Student: How can a binder grip a site where greasy leucines, a valine and a tryptophan lie among charged side chains and loops with exposed backbone?

Tutor: It has to cover nonpolar surface without stranding polar groups that lose their water. The target is a ParB/Sulfiredoxin domain-containing protein from Streptosporangiales. All structures and outcomes here are model predictions, untested by experiment.

Student: The target sequence is: MSGDATGTTSHDTDHDPYDQVFVLLGWAWDVALAARAAARYPVTRANVSEIGALGALIRIDDDYAETVDLSRPLLAVPLPEVRTPIVIDGWHRIHKARQTGVTELPVIFLDGDDERACRLMGGGIKRRW

Our first parent, an 83-residue minibinder, is: FRLEDLTEEERYSLLNFFIAIFDEDLSPEERKIKKKEFKDFLVENLGIDFDDKEEVKKAKKALKRAFHDNASELIDILFDALQ

Predicted complex (target, then binder):
Amino acid sequence: MSGDATGTTSHDTDHDPYDQVFVLLGWAWDVALAARAAARYPVTRANVSEIGALGALIRIDDDYAETVDLSRPLLAVPLPEVRTPIVIDGWHRIHKARQTGVTELPVIFLDGDDERACRLMGGGIKRRW
Amino acid sequence: FRLEDLTEEERYSLLNFFIAIFDEDLSPEERKIKKKEFKDFLVENLGIDFDDKEEVKKAKKALKRAFHDNASELIDILFDALQ
């Protein structure tokens, strides 16, 4: 219900354009599309120290990070020849987990076909967004 | 160097070097080895001359822009350790 006093769906303006695209070192991914694809994958768990290695290079809004829901699964995609999956959604959850001593988070790992389907730029792909 | 001129393989290498260097479980000795390998990659593959202060400054600036200036202090610290 839009405008629900409990502050749910109608307050969910988190779907702004910058939350829909994740950019890293010449790659870009459509996060909204990846989130839709994620529905057919299991939720697993990952160690924050293992999946969060790039976190120091990711912009974090400390105030926003305090508000995120750690139970919402991270989204991660594989890249060929990169030694770990890349988190494309959930860096603020990783930040909050580190600040509060939480060592594991729920995560959904997409496969390579879905990664390429949601990739906007990189590896010869250049889509407008 | 220019980020847009990197091959896909070079971009994979950069990501893997950053993942390795910022790995929380790396010993100081292992991190020193990874930093040296990263410097060698910058010199041999990207042509950066660490004796040329302007080239080093340009390389730092390019990497800072690649991460949208999110990690400027970390990139400065890393490059100080490479010199």
């Amino acid at each position: 219900m839009s405008g629900d006093a409990t502050g749910t769906t109608s307050h969910d303006t988190d779907h702004d354009p910058y939350d829909q695209v994740f950019v890293l070192l010449g790659w870009a991914w459509d996060v909204a599309l990846a989130a839709r694809a994620a529905a057919r994958y299991p939720v697993t768990r990952a160690n924050v120290s293992e999946i969060g290695a790039l976190g120091a290079l990711i912009r974090i809004d400390d105030d926003y990070a305090e508000t995120v829901d750690l139970s919402r699964p991270l989204l991660a995609v594989p890249l060929p020849e990169v030694r770990t999956p890349i988190v494309i959604d959930g860096w603020h959850r990783i930040h909050k987990a580190r600040q509060t001593g939480v060592t594991e988070l729920p995560v959904i790992f997409l496969d390579g076909d879905d990664e390429r389907a949601c990739r906007l730029m990189g590896g010869g792909i250049k889509r407008r967004w | 160097f220019r980020l847009e001129d990197l091959t896909e393989e070079e971009r994979y290498s950069l990501l893997n070097f950053f993942i390795a260097i910022f790995d929380e479980d790396l010993s100081p000795e292992e991190r020193k080895i990874k930093k040296k390998e990263f410097k060698d990659f910058l010199v041999e593959n990207l042509g950066i001359d660490f004796d040329d202060k302007e080239e080093v400054k340009k390389a730092k600036k390019a990497l800072k822009r690649a991460f949208h200036d999110n990690a400027s202090e970390l990139i400065d610290i890393l490059f100080d350790a490479l010199q």

What happens with E9→Q and R11→H in binder helix 1? E9 sits near the target's like-charged E81, while R11 hydrogen-bonds to its L25 backbone and lies against W27.

Tutor: This variant is predicted to bind worse. Q9 bonds to target E81 and H11 to the L25 and G123 backbones, but binder E24 loses its salt bridge to target R98, perhaps outweighing those gains.

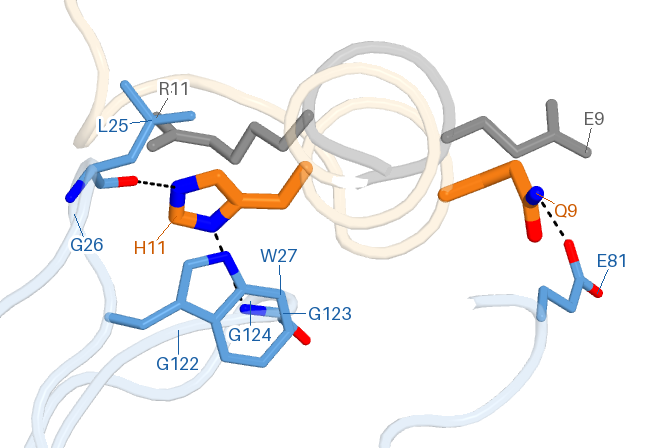
R11→H and E9→Q near target L25, W27, E81 and G123, with old side chains gray, new ones orange and target residues blue. Each close-up shows one of several predicted models, with close polar atoms joined by dashes; only those that persist from model to model count as bonds in the text.

Student: And E24→L alone? That binder loop residue touches the target's S49 and pairs with R98.

Tutor: It is expected to hurt. Leucine still reaches S49 but cannot form the salt bridge, which probably matters.

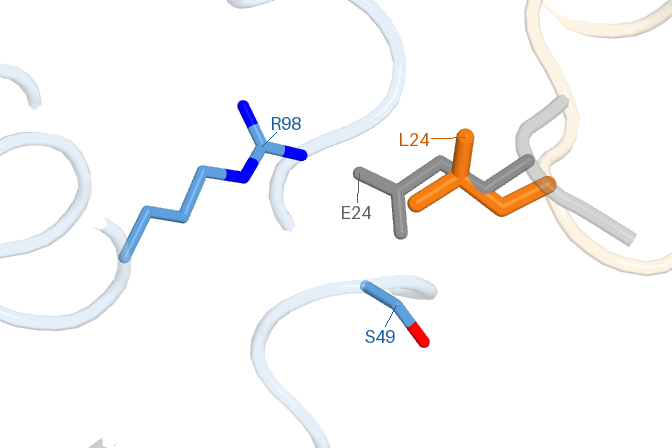
E24→L beside target S49 and R98.

Student: What about E9→R, L15→V, N16→L and L74→M? On the target, E9 neighbors E81, L15 nestles among L24, L25, W27 and V82, N16 bonds to the E81 and R83 backbones, and L74 touches A56.

Tutor: Predicted binding is far weaker, with no reliable bound arrangement. Shrinking L15 or removing N16's amide could be responsible, but the mutations cannot be separated.

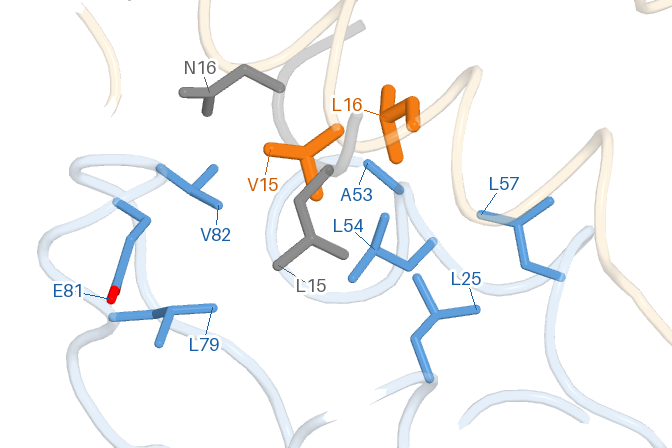
L15→V and N16→L near target L25, L54, E81 and V82.

Student: Y12→I? This helix 1 tyrosine spans the target's W27 and L79 through V82.

Tutor: That is expected to help, and it becomes the parent. Isoleucine keeps target W27, E81 and V82, while binder E8 gains a hydrogen bond to W27 and a salt bridge to R119. A smaller side chain may let the helix settle differently.

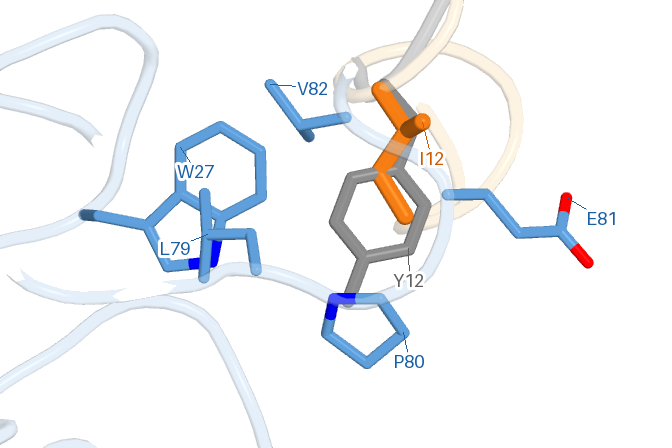
Y12→I beside target W27 and L79 through V82.

Student: R11→K with A71→I? R11 now touches the target's W27 and bonds to its G122 backbone; A71, in helix 4, meets L57.

Tutor: The pair is predicted to bind more weakly. K11 contacts target L25 and W27 without a backbone bond, and I71 makes no lasting contact. Either loss might explain it.

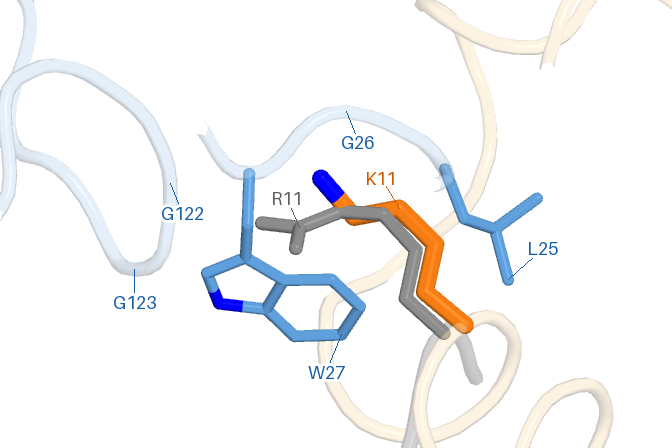
R11→K near target L25, W27 and G122.

Student: Suppose we combine N16→Y, F22→Y, D23→N and A71→G. N16 holds the target's E81–R83 backbone, F22 and A71 rest on its L57, and D23 grazes A53.

Tutor: The variant is predicted to bind much worse and finds no convincing placement. Losing the amide is one suspect, though glycine could also loosen helix 4.

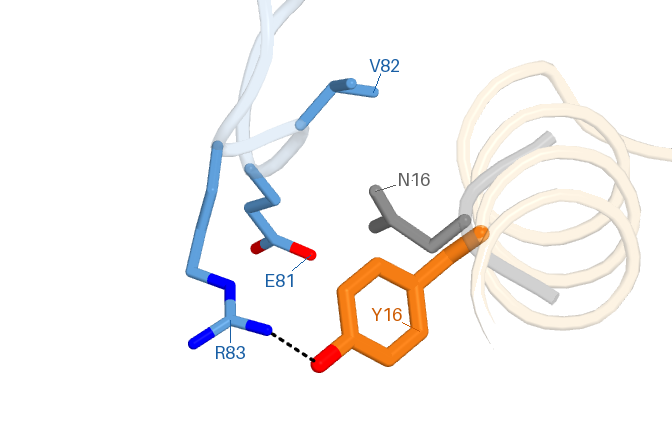
N16→Y beside target E81, V82 and R83.

Student: I12→V and L74→P? I12 contacts the target's W27, E81 and V82, and L74 its A56 and L57.

Tutor: Tighter binding is predicted, so both carry forward. V12 keeps the same partners, P74 retains target L57, and binder F22 picks up A56. Binder E8 trades target R119 for the G123 backbone. These shifts don't reveal which mutation helps.

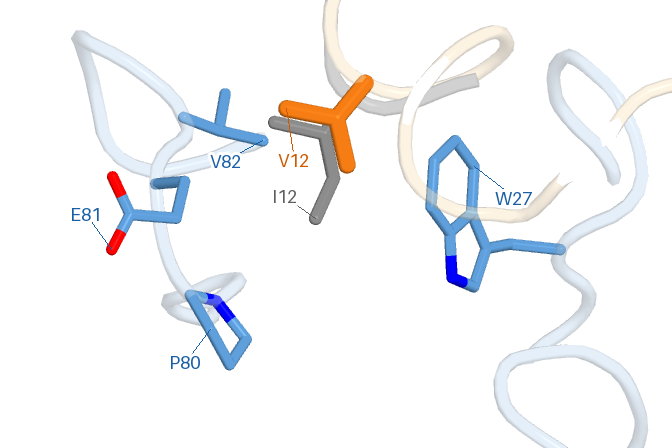
I12→V near target W27, E81 and V82.

Student: N16→V and N70→E? Besides N16's backbone bonds, that replaces a helix 4 residue that bonds to the target's T6 and touches R59.

Tutor: They are expected to hurt badly. V16 only brushes target E81 and V82, and E70 hardly reaches A56 and R59. Valine's side chain cannot hydrogen-bond, a plausible cause.

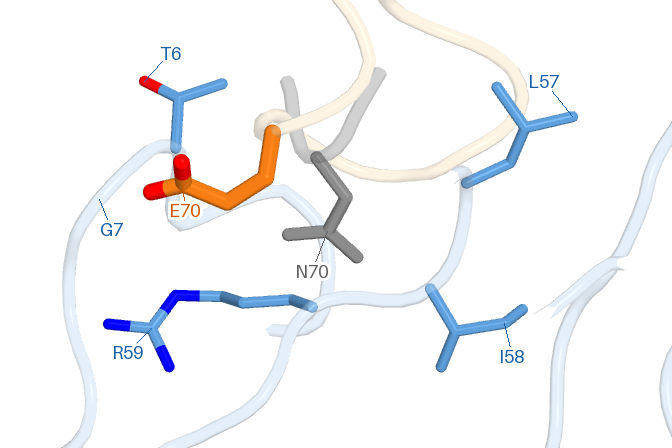
N70→E near target T6 and R59.

Student: What if N70→H alone replaces that link to the target's T6 and R59?

Tutor: Predicted binding is essentially unchanged, and the parent stays. Histidine keeps R59 and drops T6, so that bond seems dispensable. This points toward position 16 in the previous variant, without proving it.

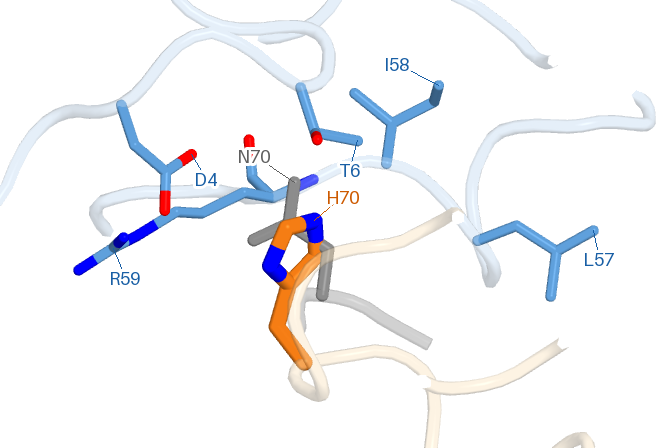
N70→H near target T6 and R59.

Student: L15→R? The leucine is surrounded by the target's L24, L25, W27, L54, V82 and I86.

Tutor: It is predicted to bind far more weakly, with no dependable docking. Burying a long, charged side chain in that nonpolar pocket is probably too costly.

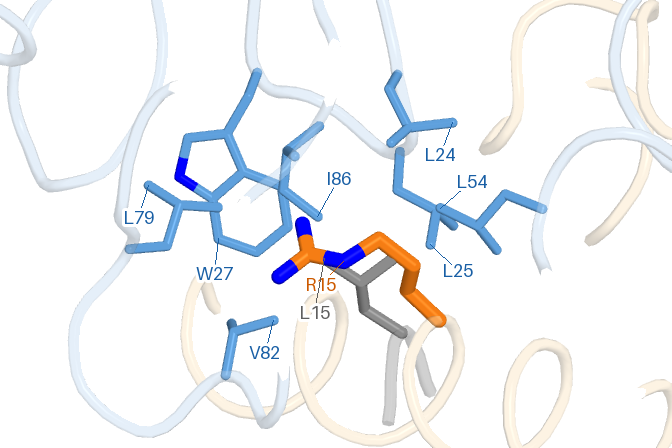
L15→R, laid onto the parent's pose, among target L24, L25, W27, L54, V82 and I86.

Student: One helical turn along, I19 leans on the target's L54. How does I19→L fare?

Tutor: It is expected to make little difference and isn't kept. Leucine also meets L54, so either shape apparently serves.

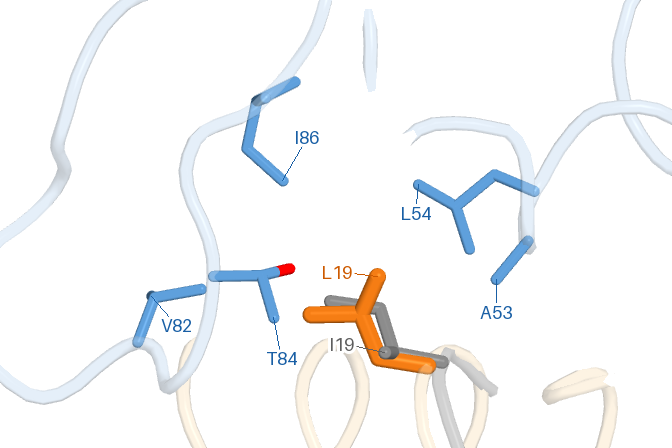
I19→L near target A53, L54 and T84.

Student: And L14→F, where helix 1 just skims the target's L25?

Tutor: Much weaker binding is predicted. The ring does contact L25, but binder E8 loses its bonds to target W27 and G123, and L15 loses V82. The added bulk may displace the helix.

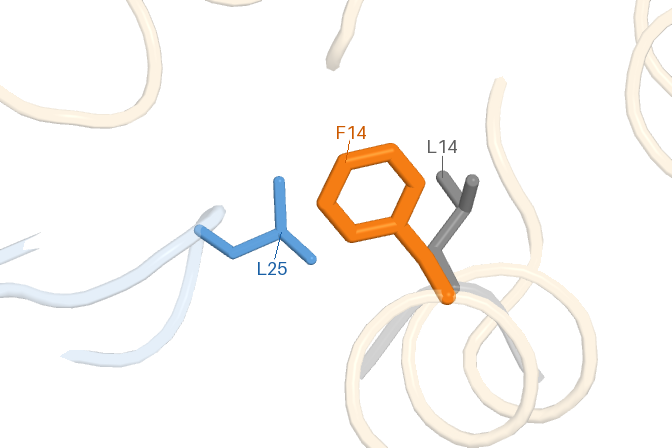
L14→F beside target L25.

Student: R11→M with I19→V? R11 bonds to the target's L25 backbone and lies on W27, while I19 touches L54.

Tutor: This variant is predicted to bind worse. V19 reaches target L54 and T84, and M11 keeps W27, but the backbone bond disappears, as do binder E8's bonds. Those polar losses may contribute.

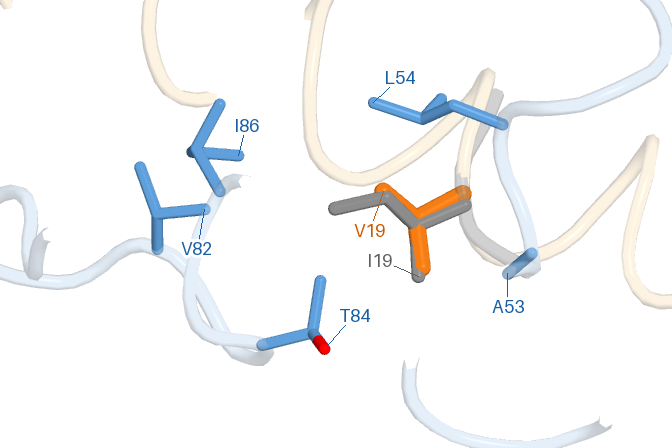
I19→V near target L54 and T84.

Student: R11→Q with V12→I? R11 has those same partners, and V12 touches the target's W27, E81 and V82.

Tutor: Predicted binding holds about level, so the parent remains. I12 matches valine's contacts, and Q11 bonds to the target's G26 backbone. E8's bonds vanish here too, so they seem inessential. A backbone bond from position 11 may be useful, although the histidine variant suggests it isn't sufficient.

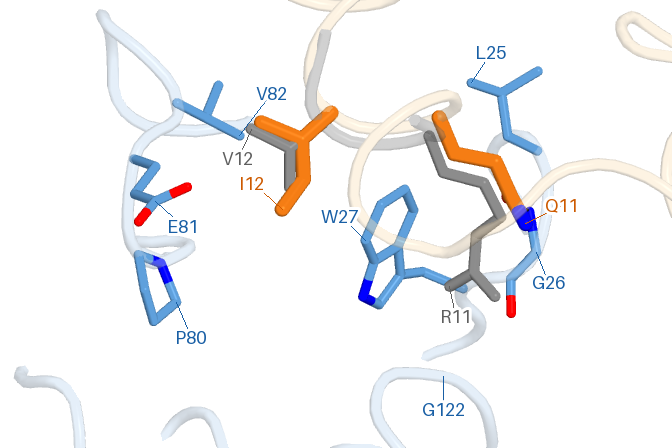
V12→I and R11→Q near target G26, W27, E81 and V82.

Student: What of F18→L, D25→N, H68→S and D69→E? F18 rests on the target's L57, loop residues D25 and H68 meet its S49 and V23 respectively, and D69 has no stable partner.

Tutor: Together they are expected to help, giving a new parent. S68 bonds to the target's L57 backbone and touches R59, while binder N70 gains a bond to the I58 backbone. N25 bonds to S49 as before, L18 makes only glancing contacts, and E69 stays free. The backbone bonds may explain the gain, but no mutation is isolated.

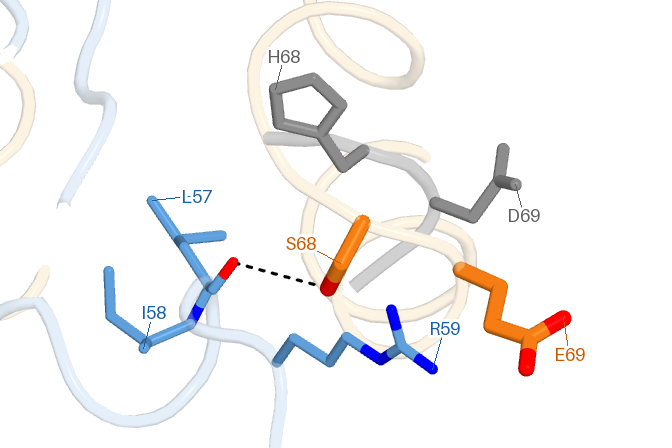
H68→S and D69→E near target L57, I58 and R59, with the old binder laid onto the new pose.

Student: I75→Y? That helix 4 residue scarcely reaches the target's L57.

Tutor: It is predicted to bind far worse. Tyrosine makes no better contact, and binder N70 loses its bond to target I58. The ring might disturb the binder's own packing, but the contacts don't settle it.

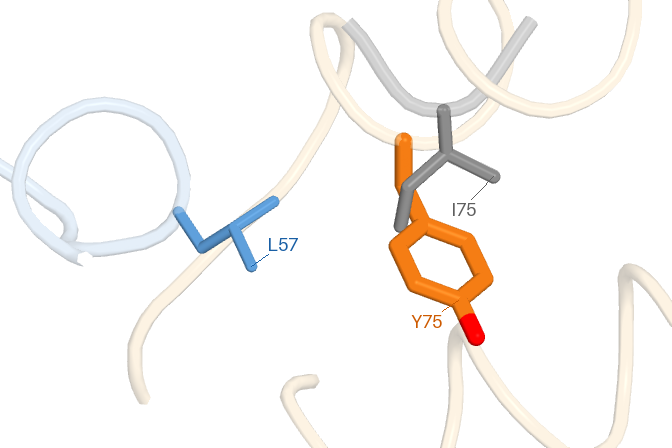
I75→Y near target L57.

Student: L15→M and L18→K? L15 sits among the target's L24, L25, W27 and V82, and L18 lightly touches L25, L54 and L57.

Tutor: These are expected to hurt severely, leaving no credible complex. Methionine may fit poorly, or lysine may put charge against the target's leucines.

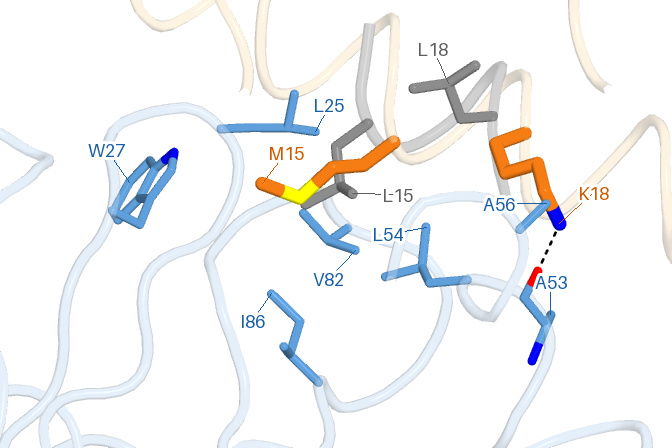
L15→M and L18→K near target L25, W27, L54 and V82.

Student: Which design comes out best?

Tutor: The current parent, carrying Y12→V, F18→L, D25→N, H68→S, D69→E and L74→P. It is predicted to bind far better than the start, with a confidently modelled interface: FRLEDLTEEERVSLLNFLIAIFDENLSPEERKIKKKEFKDFLVENLGIDFDDKEEVKKAKKALKRAFSENASEPIDILFDALQ

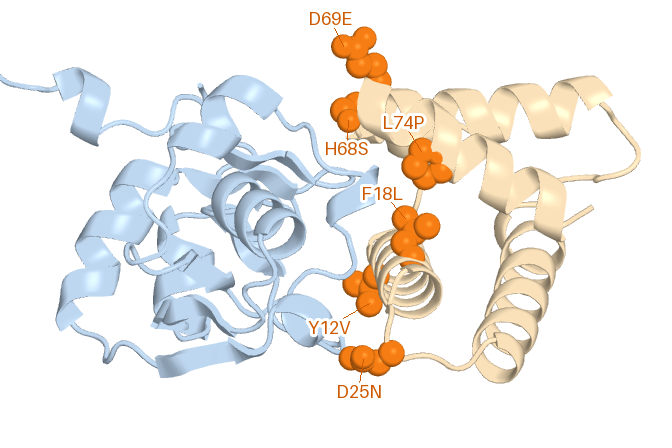
The final complex, with the target pale blue, the binder pale orange and side chains that differ from the start as orange spheres.

Student: So what does this target want?

Tutor: The predictions favor a nonpolar core with polar anchors around it. On binder helix 1, they favor leucine at 15 in the pocket by target W27 and V82, and asparagine at 16 against the E81–R83 backbone, though 16 is never changed alone. Position 12 suits valine or isoleucine, 19 isoleucine or leucine, and 11 arginine or perhaps glutamine.

Binder F22, F67 and A71 cover the target's L57. At the edges, the predictions favor glutamate at 24 facing target R98 and, less certainly, serine at 68 bonding to the L57 backbone. They argue against charge at 15, stripping the polar groups from 16 or 24, and aromatic bulk at 12, 14 or 75.